The target was a bacterial DUF1573 domain-containing protein.

Target sequence: MKSIMTMFVIASLAFSASAQDAKKTEKGKKQPTEKAAKSQKQTQPITFKTLVIDRPNIAYGADETFTFEFKNTGKTPIIISNVQTSCGCTTADKPSEPVQPGKSSKISVKYDTKRVGDFTKTITVTTNVGDPVVLTIKGKVAPDGGSTAPTAPAH

Starting minibinder sequence: SAEELEEMEMIVQYYINMLKMMGEYLEDRIAKNGGKGSEEDRQMIQMLEEMIVALQIMLQKLRKRRRAQ

Predicted starting complex, target first:
Amino acid sequence: MKSIMTMFVIASLAFSASAQDAKKTEKGKKQPTEKAAKSQKQTQPITFKTLVIDRPNIAYGADETFTFEFKNTGKTPIIISNVQTSCGCTTADKPSEPVQPGKSSKISVKYDTKRVGDFTKTITVTTNVGDPVVLTIKGKVAPDGGSTAPTAPAH
Amino acid sequence: SAEELEEMEMIVQYYINMLKMMGEYLEDRIAKNGGKGSEEDRQMIQMLEEMIVALQIMLQKLRKRRRAQ
């Protein structure tokens, strides 16, 4: 546990050595005068319809798929290069083909519904455009005792 | 340097794997108790989730910079 603190300190010092990334987005010259903010530009290259799906009533052992739809709102094809889950209990399928500008696609997430109880799990999506996107699935899996068929009294 | 970035990526991946194992242990314990966890267990799992996400994002940023070398 103390090693985690040491690691954070070392990481803080290392970021100062990377001077090549000190360049922030430079909006120096043009000061918008008065009310130039009338048209807000939200040029996100990938747009998800939702980042969170919550399903509070999942039956034990159910085949639950959480589908995250997105649209390429940019000008270049989107490639989903990596999808990382926070738990082995969660699997995600990504589109294998590039998503062309203006087109939509999906990331399908499955959860191990034999894990009874409340859950909150994340999926970190890495693309060739922009920063990673974090998706969240949450819900509650009912206990097995509610769906078990009666055992026959005689074998 | 590319070598230093690769070493940092390996360390970050190691900690991600450790945190995942810790979270799976706690959740397996909760599943064995009929899906009931204490508030302390839920807080620990949430903290592990947040740490894993932060490290996964860091890992991808490191990989992106190394490939741009």
């Amino acid at each position: 546990m103390k090693s985690i603190m040491t690691m954070f300190v070392i990481a803080s010092l290392a970021f100062s050595a990377s001077a090549q990334d000190a360049k922030k987005t430079e909006k120096g010259k043009k000061q918008p005068t008065e009310k130039a903010a009338k048209s807000q530009k939200q040029t996100q290259p990938i747009t998800f319809k939702t980042l969170v799906i919550d399903r509070p009533n999942i039956a034990y052992g159910a085949d639950e798929t959480f589908t995250f739809e997105f649209k390429n709102t940019g000008k270049t094809p989107i490639i989903i290069s990596n999808v990382q889950t926070s738990c082995g209990c969660t699997t995600a399928d990504k589109p294998s083909e590039p998503v062309q500008p203006g087109k939509s696609s999906k990331i399908s997430v499955k959860y191990d519904t034999k894990r009874v109880g409340d859950f909150t799990k994340t999926i970190t999506v890495t693309t060739n455009v922009g920063d990673p996107v974090v998706l969240t699935i949450k819900g509650k899996v009912a206990p097995d005792g509610g769906s078990t068929a009666p055992t026959a009294p005689a074998h | 340097s590319a070598e230093e970035l690769e070493e940092m990526e390996m360390i970050v991946q190691y900690y991600i794997n450790m945190l995942k194992m810790m979270g799976e242990y706690l959740e397996d314990r909760i599943a064995k108790n009929g899906g009931k966890g204490s508030e302390e267990d839920r807080q620990m799992i949430q903290m592990l989730e947040e740490m894993i996400v932060a490290l996964q994002i860091m890992l991808q940023k490191l990989r992106k910079r190394r490939r741009a070398q």

All structures and binding effects described here were model predictions, and experiments might show otherwise.

With p.Ala31Ser, the complex was predicted to form more readily. Ala31, in the binder's first helix, had only grazed target Val116. Serine rested against Arg115 and Val116 in that target loop and hydrogen-bonded to the Val116 backbone, while the backbone of binder Glu24 gained a hydrogen bond to Arg115. A small hydroxyl probably suited the loop's exposed backbone, and this candidate became the baseline.

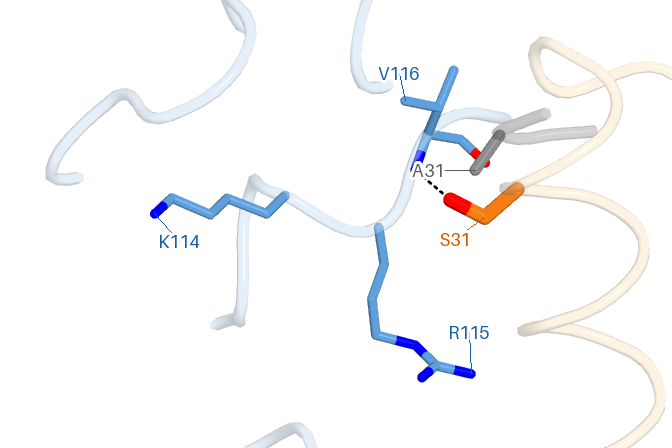
The p.Ala31Ser site beside target Lys114, Arg115 and Val116, with the old side chain in gray, the new one in orange and target residues in blue. Dashes in these pictures mark polar contacts in a single prediction; the text counts only contacts that most of the models share.

For p.Lys20Arg, predicted affinity was essentially flat. Lys20, in the first helix, had hydrogen-bonded to the backbone of target Thr85 and leaned on Ser86. Arginine kept the positive charge and lay against Ser86 and Cys87 but lacked that bond; elsewhere, binder Met58 met target Phe15. The gains and loss may have cancelled, and lysine was retained.

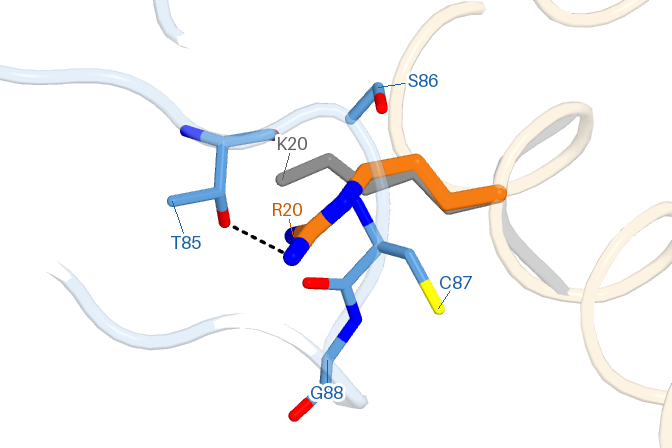
The p.Lys20Arg site near target Thr85, Ser86 and Cys87, with the old binder superposed on the new pose.

Carrying p.Ser31Trp + p.Glu49Arg + p.Gln56Leu + p.Gln60Ser, the binder was expected to engage the target far less readily. No reliable pose emerged, leaving only the old contacts to interpret. Besides Ser31, the changes replaced hydrogen-bonding residues of the second helix: Glu49 had bonded to target Ser86 and Thr122, Gln56 to Thr124 and the Thr85 backbone, and Gln60 to Gln84. Arginine at position 49 might also have repelled target Lys121, but no single change could be blamed.

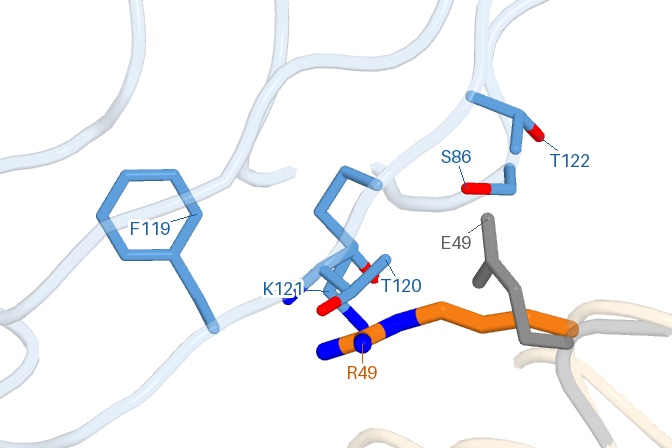
The p.Glu49Arg site near target Ser86, Lys121 and Thr122, with the candidate superposed on the earlier pose.

Once the binder acquired p.Met51Leu + p.Ile57Val + p.Gln60Met + p.Arg63Ile, all in the second helix, the modelled complex was less stable. Position 51 had no lasting target contact in either form, position 57 stayed marginal, and position 63 lost a faint touch on target Asn82. Met60 lay against target Gln84 without glutamine's hydrogen bond to it or its contact with Thr126. That loss of polarity was a plausible cause, though not an isolated one, and the baseline stood.

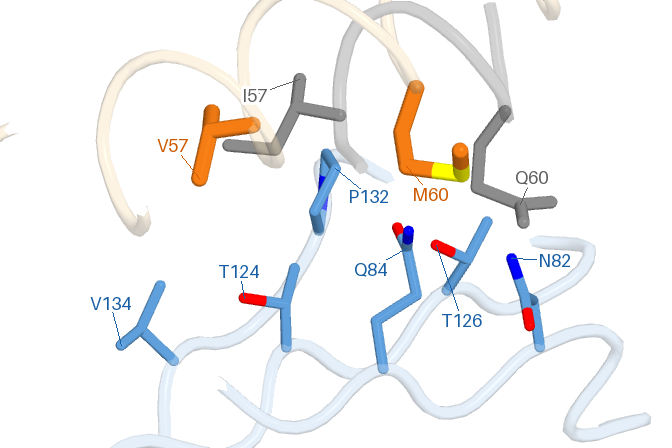
The p.Gln60Met and p.Ile57Val sites with target Gln84, Thr124, Thr126 and Val134.

In silico, p.Gln60Arg alone lowered affinity sharply, and the binder could not be placed with confidence. Gln60 had hydrogen-bonded to target Gln84 and rested on Thr126, both uncharged strand residues. Arginine can also donate hydrogen bonds, so its greater length, its charge or its inability to accept such bonds may have been the obstacle. Glutamine was kept.

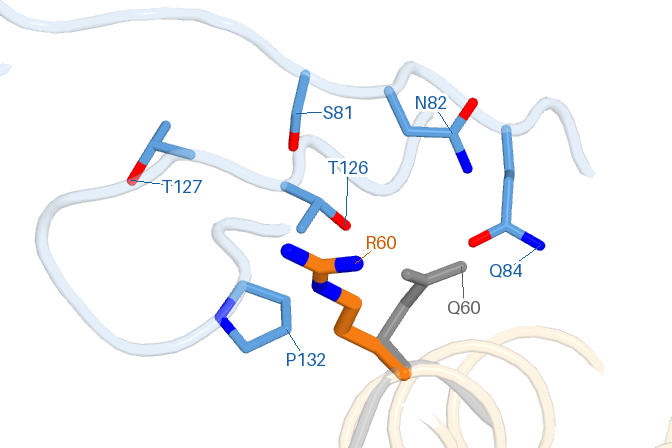
The p.Gln60Arg site near target Asn82, Gln84 and Thr126, with the candidate superposed on the earlier pose.

With p.Lys20Glu + p.Glu40Lys + p.Gln46Lys + p.Val53Ile, the complex was predicted to form much less readily, and no dependable pose was found. Binder positions 40 and 46, in the second helix, had made no persistent target contact. Glutamate at position 20 could not donate lysine's hydrogen bond to the target Thr85 backbone, and isoleucine added bulk where Val53 had sat against target Thr122 and Val134. Either might have contributed, and the candidate was set aside.

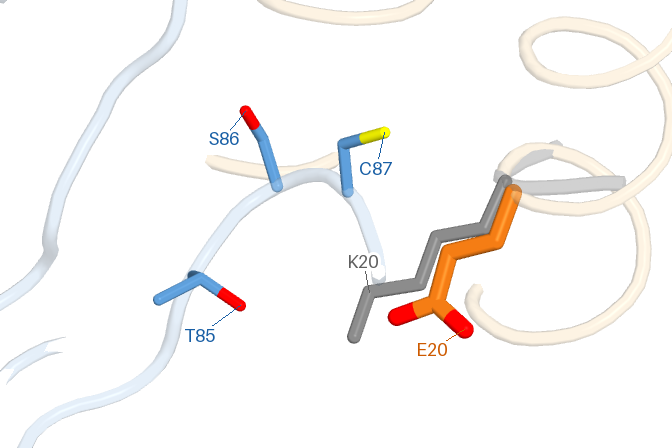
The p.Lys20Glu site near target Thr85, Ser86 and Cys87, with the candidate superposed on the earlier pose.

For p.Asp28Ala + p.Met51Phe + p.Val53Ile + p.Leu59Phe, predicted affinity was far down. Binder positions 28 and 59 still only brushed target Arg115 and Gln84, respectively, and position 51 remained without steady contact. Ile53 touched target Thr122 and Val134 as valine had, but binder Glu49 lost its hydrogen bonds to the Thr122 side chain and backbone. Crowding by isoleucine, one helical turn from Glu49, was a possible but unproven explanation. None of the changes was kept.

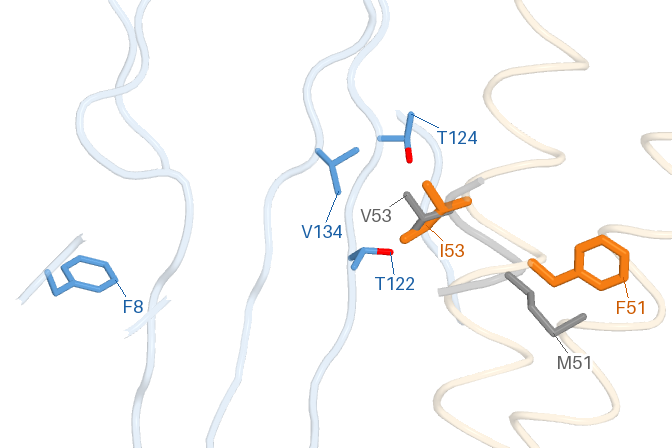
The p.Val53Ile and p.Met51Phe sites with target Phe8, Thr122, Thr124 and Val134.

Carrying p.Gly35Trp, the binder was expected to engage the target far less readily, and its placement became uncertain. Gly35, in the loop between the binder's helices, had skimmed target Val116 and Gly117. Tryptophan may have lacked room there, or the turn may have needed backbone angles that glycine adopts most easily. Glycine stayed.

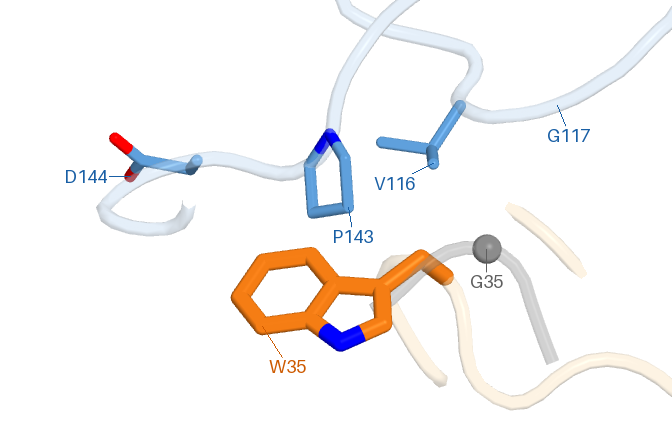
The p.Gly35Trp site with target Val116, Gly117, Pro143 and Asp144.

Given p.Gly34Glu + p.Glu49Gln + p.Val53Ile + p.Gln56Arg, the modelled complex was much less stable, with no trustworthy pose. Binder Gly34 had made only glancing contact with target Val116 and Pro143. The other changes removed Glu49's negative charge beside target Lys121, enlarged position 53 against Thr122, and placed a long cation where Gln56 had bonded to Thr85 and Thr124. Their effects could not be separated, and the baseline held.

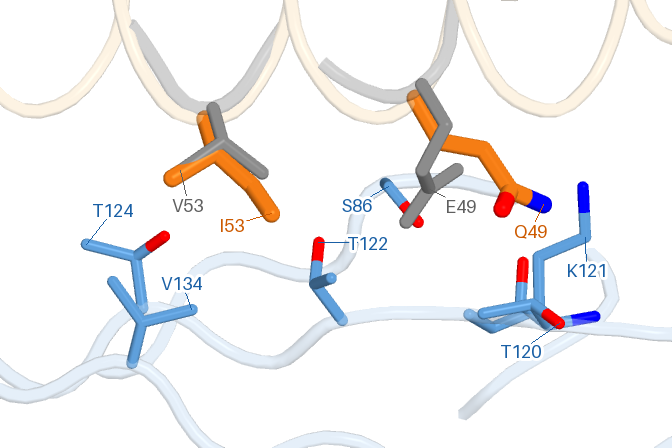
The p.Glu49Gln and p.Val53Ile sites near target Ser86, Lys121, Thr122 and Val134, with the candidate superposed on the earlier pose.

In silico, p.Val53Thr raised affinity. Valine, in the middle of the second helix, had offered target Thr122 and Val134 only a nonpolar surface. Threonine, nearly identical in shape, preserved the Val134 contact and added a hydrogen bond to Thr122. The partly polar strand surface thus appeared to favor a hydroxyl over extra bulk, consistent with the poor predictions for candidates containing Ile53. This became the baseline.

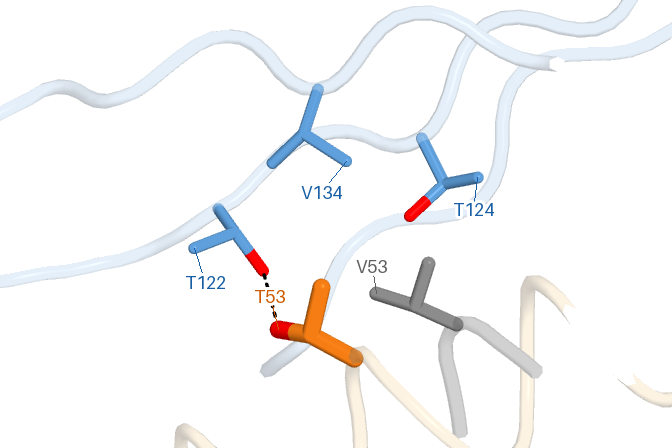
The p.Val53Thr site with target Thr122, Thr124 and Val134.

With p.Lys20Leu + p.Met47Tyr + p.Met51His + p.Gln60Asn, the complex was predicted to form far less readily. The pose moved, and binder Glu24 lost contact with target Cys87. Leu20 still touched target Ser86 but could not bond to the Thr85 backbone. The shorter Asn60 lay on target Thr126 and Pro132, without the hydrogen bonds glutamine had made to Gln84 and Thr126 in this baseline. Positions 47 and 51 had no stable target contact before or after, so the lost bonds seemed the likelier cause. The candidate was dropped.

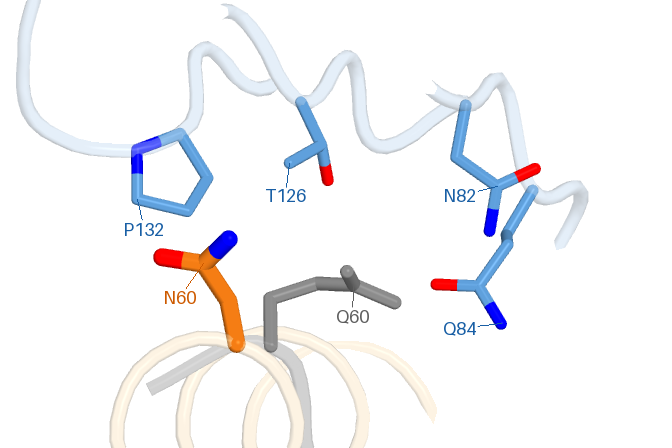
The p.Gln60Asn site with target Asn82, Gln84, Thr126 and Pro132.

For p.Gly34Arg + p.Gln46Asp + p.Ile57Val + p.Lys61Arg, predicted affinity was up. Arg34 reached from the binder's loop to rest on target Pro143, which glycine had scarcely met. In the second helix, Arg61 formed a salt bridge with target Asp131, where lysine had held no steady contact. Position 46 remained unengaged, Val57 loosened the contact with target Val134, and binder Gln56 lost its hydrogen bond and packing with Thr124. The arginines' new contacts may have outweighed these losses, although neither was tested alone. All four changes entered the baseline.

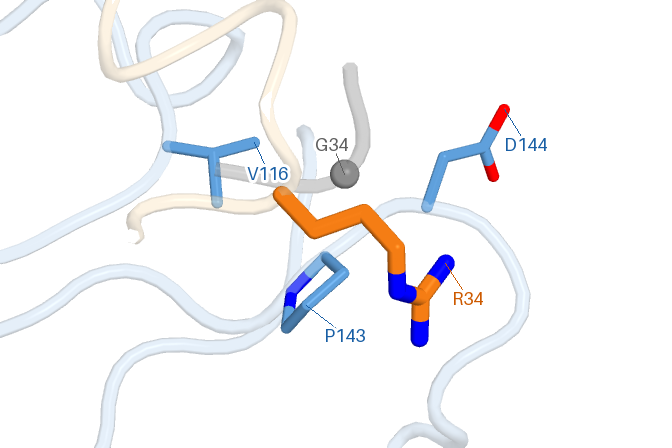
The p.Gly34Arg site with target Val116, Pro143 and Asp144.

Carrying p.Lys64Met, the binder was expected to engage the target about as before. Lys64, late in the second helix, had hydrogen-bonded to the backbone of target Gly130, whereas methionine lay against Pro132. A nonpolar contact apparently made up for a polar one, and lysine was retained.

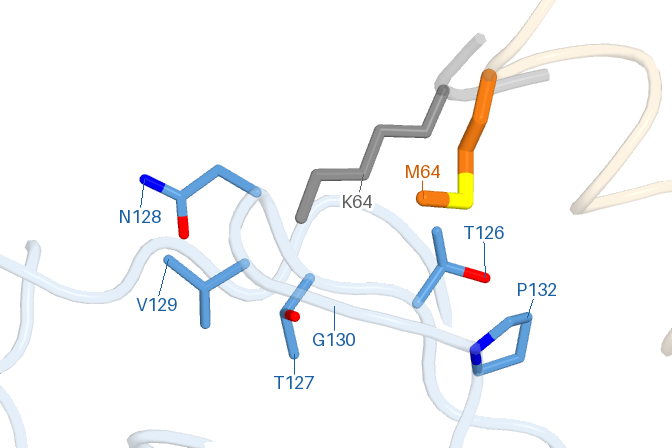
The p.Lys64Met site with target Asn128, Gly130 and Pro132.

Once the binder acquired p.Gln60Phe, the modelled complex was less stable. The ring lay on target Thr126 and Pro132 but could not reproduce glutamine's hydrogen bond to Thr126. The pose shifted, restoring the bond and packing between binder Gln56 and target Thr124 but breaking the salt bridge between binder Arg61 and target Asp131. Together with the other replacements at position 60, this suggested that both glutamine's reach and its neutral amide mattered, and it was kept.

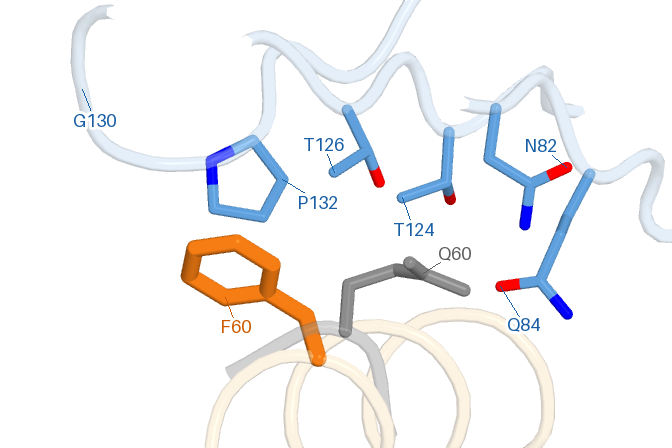
The p.Gln60Phe site with target Gln84, Thr124, Thr126 and Pro132.

In silico, p.Met58Arg left affinity about the same. Met58, in the second helix, had touched Ser18 in a target helix, while arginine found no lasting partner. That contact therefore seemed to contribute little, and the baseline was unchanged.

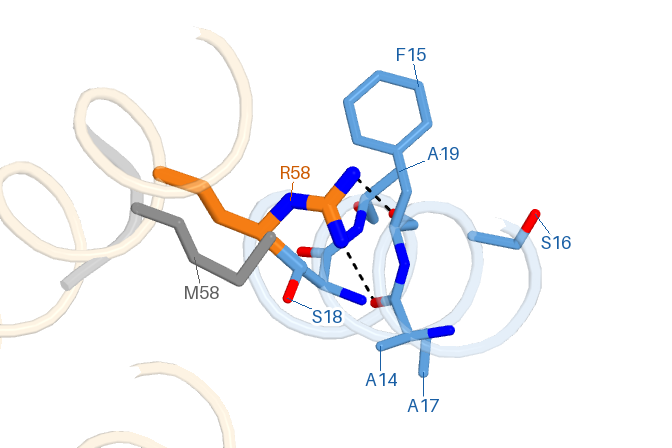
The p.Met58Arg site with target Ala14, Phe15 and Ser18.

With p.Glu4Asn, the complex was predicted to form about as readily as before. Neither residue, near the start of the first helix, made sustained contact with the target. Binder Glu49 gained a contact with target Thr120, which this distant change did not readily explain. The change was not adopted.

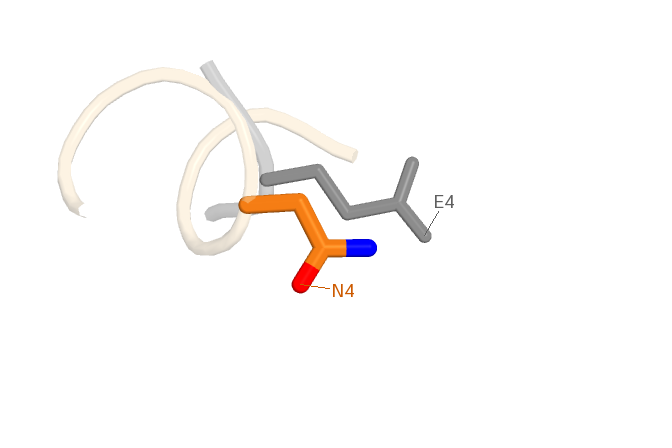
The p.Glu4Asn site, with the old binder superposed on the new pose and no target residue near enough to draw.

The best design overall carried p.Ala31Ser + p.Gly34Arg + p.Gln46Asp + p.Val53Thr + p.Ile57Val + p.Lys61Arg. Its predicted binding was far better than that of the starting design, and its interface was modelled with confidence.

Final sequence: SAEELEEMEMIVQYYINMLKMMGEYLEDRISKNRGKGSEEDRQMIDMLEEMITALQVMLQRLRKRRRAQ

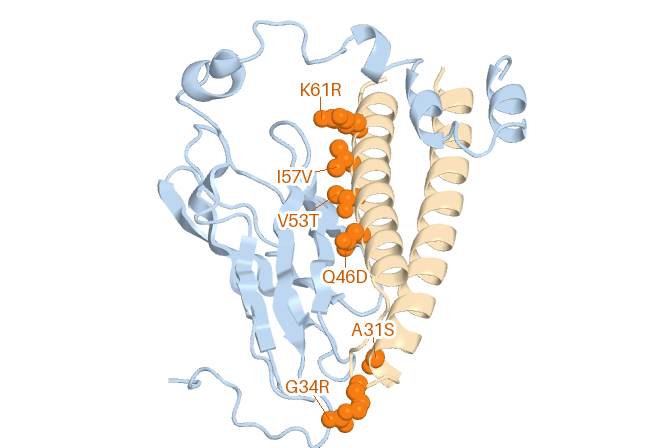
The whole final complex, with the target in pale blue, the binder in pale orange and side chains differing from the start as orange spheres.

Taken together, the predictions favored polar side chains closely matched in size to their sites. The clearest gains came from small hydroxyls: binder Ser31 against the target Val116 backbone, and Thr53 against Thr122. The first helix also held target residues 85 to 88 through Lys20, where arginine was tolerated, and Glu24, while Glu27 formed salt bridges with target Arg115 and Lys121. On the second helix, the favored design placed acidic Glu49 at target Ser86, Lys121 and Thr122, nonpolar Ile52 on Ser86, and the neutral amides of Gln56 and Gln60 at the Thr85 backbone and Thr126, respectively. Binder Arg34 on target Pro143 and Arg61 opposite Asp131 were favored as part of a group, whereas binder positions 4, 58 and 64 tolerated the replacements tried.

The predictions argued most directly against tryptophan at binder Gly35 and against arginine or phenylalanine at Gln60. On the weaker evidence of combined changes, they also disfavored enlarging position 31 or 53, removing the charge of Lys20 or Glu49, and replacing Gln56.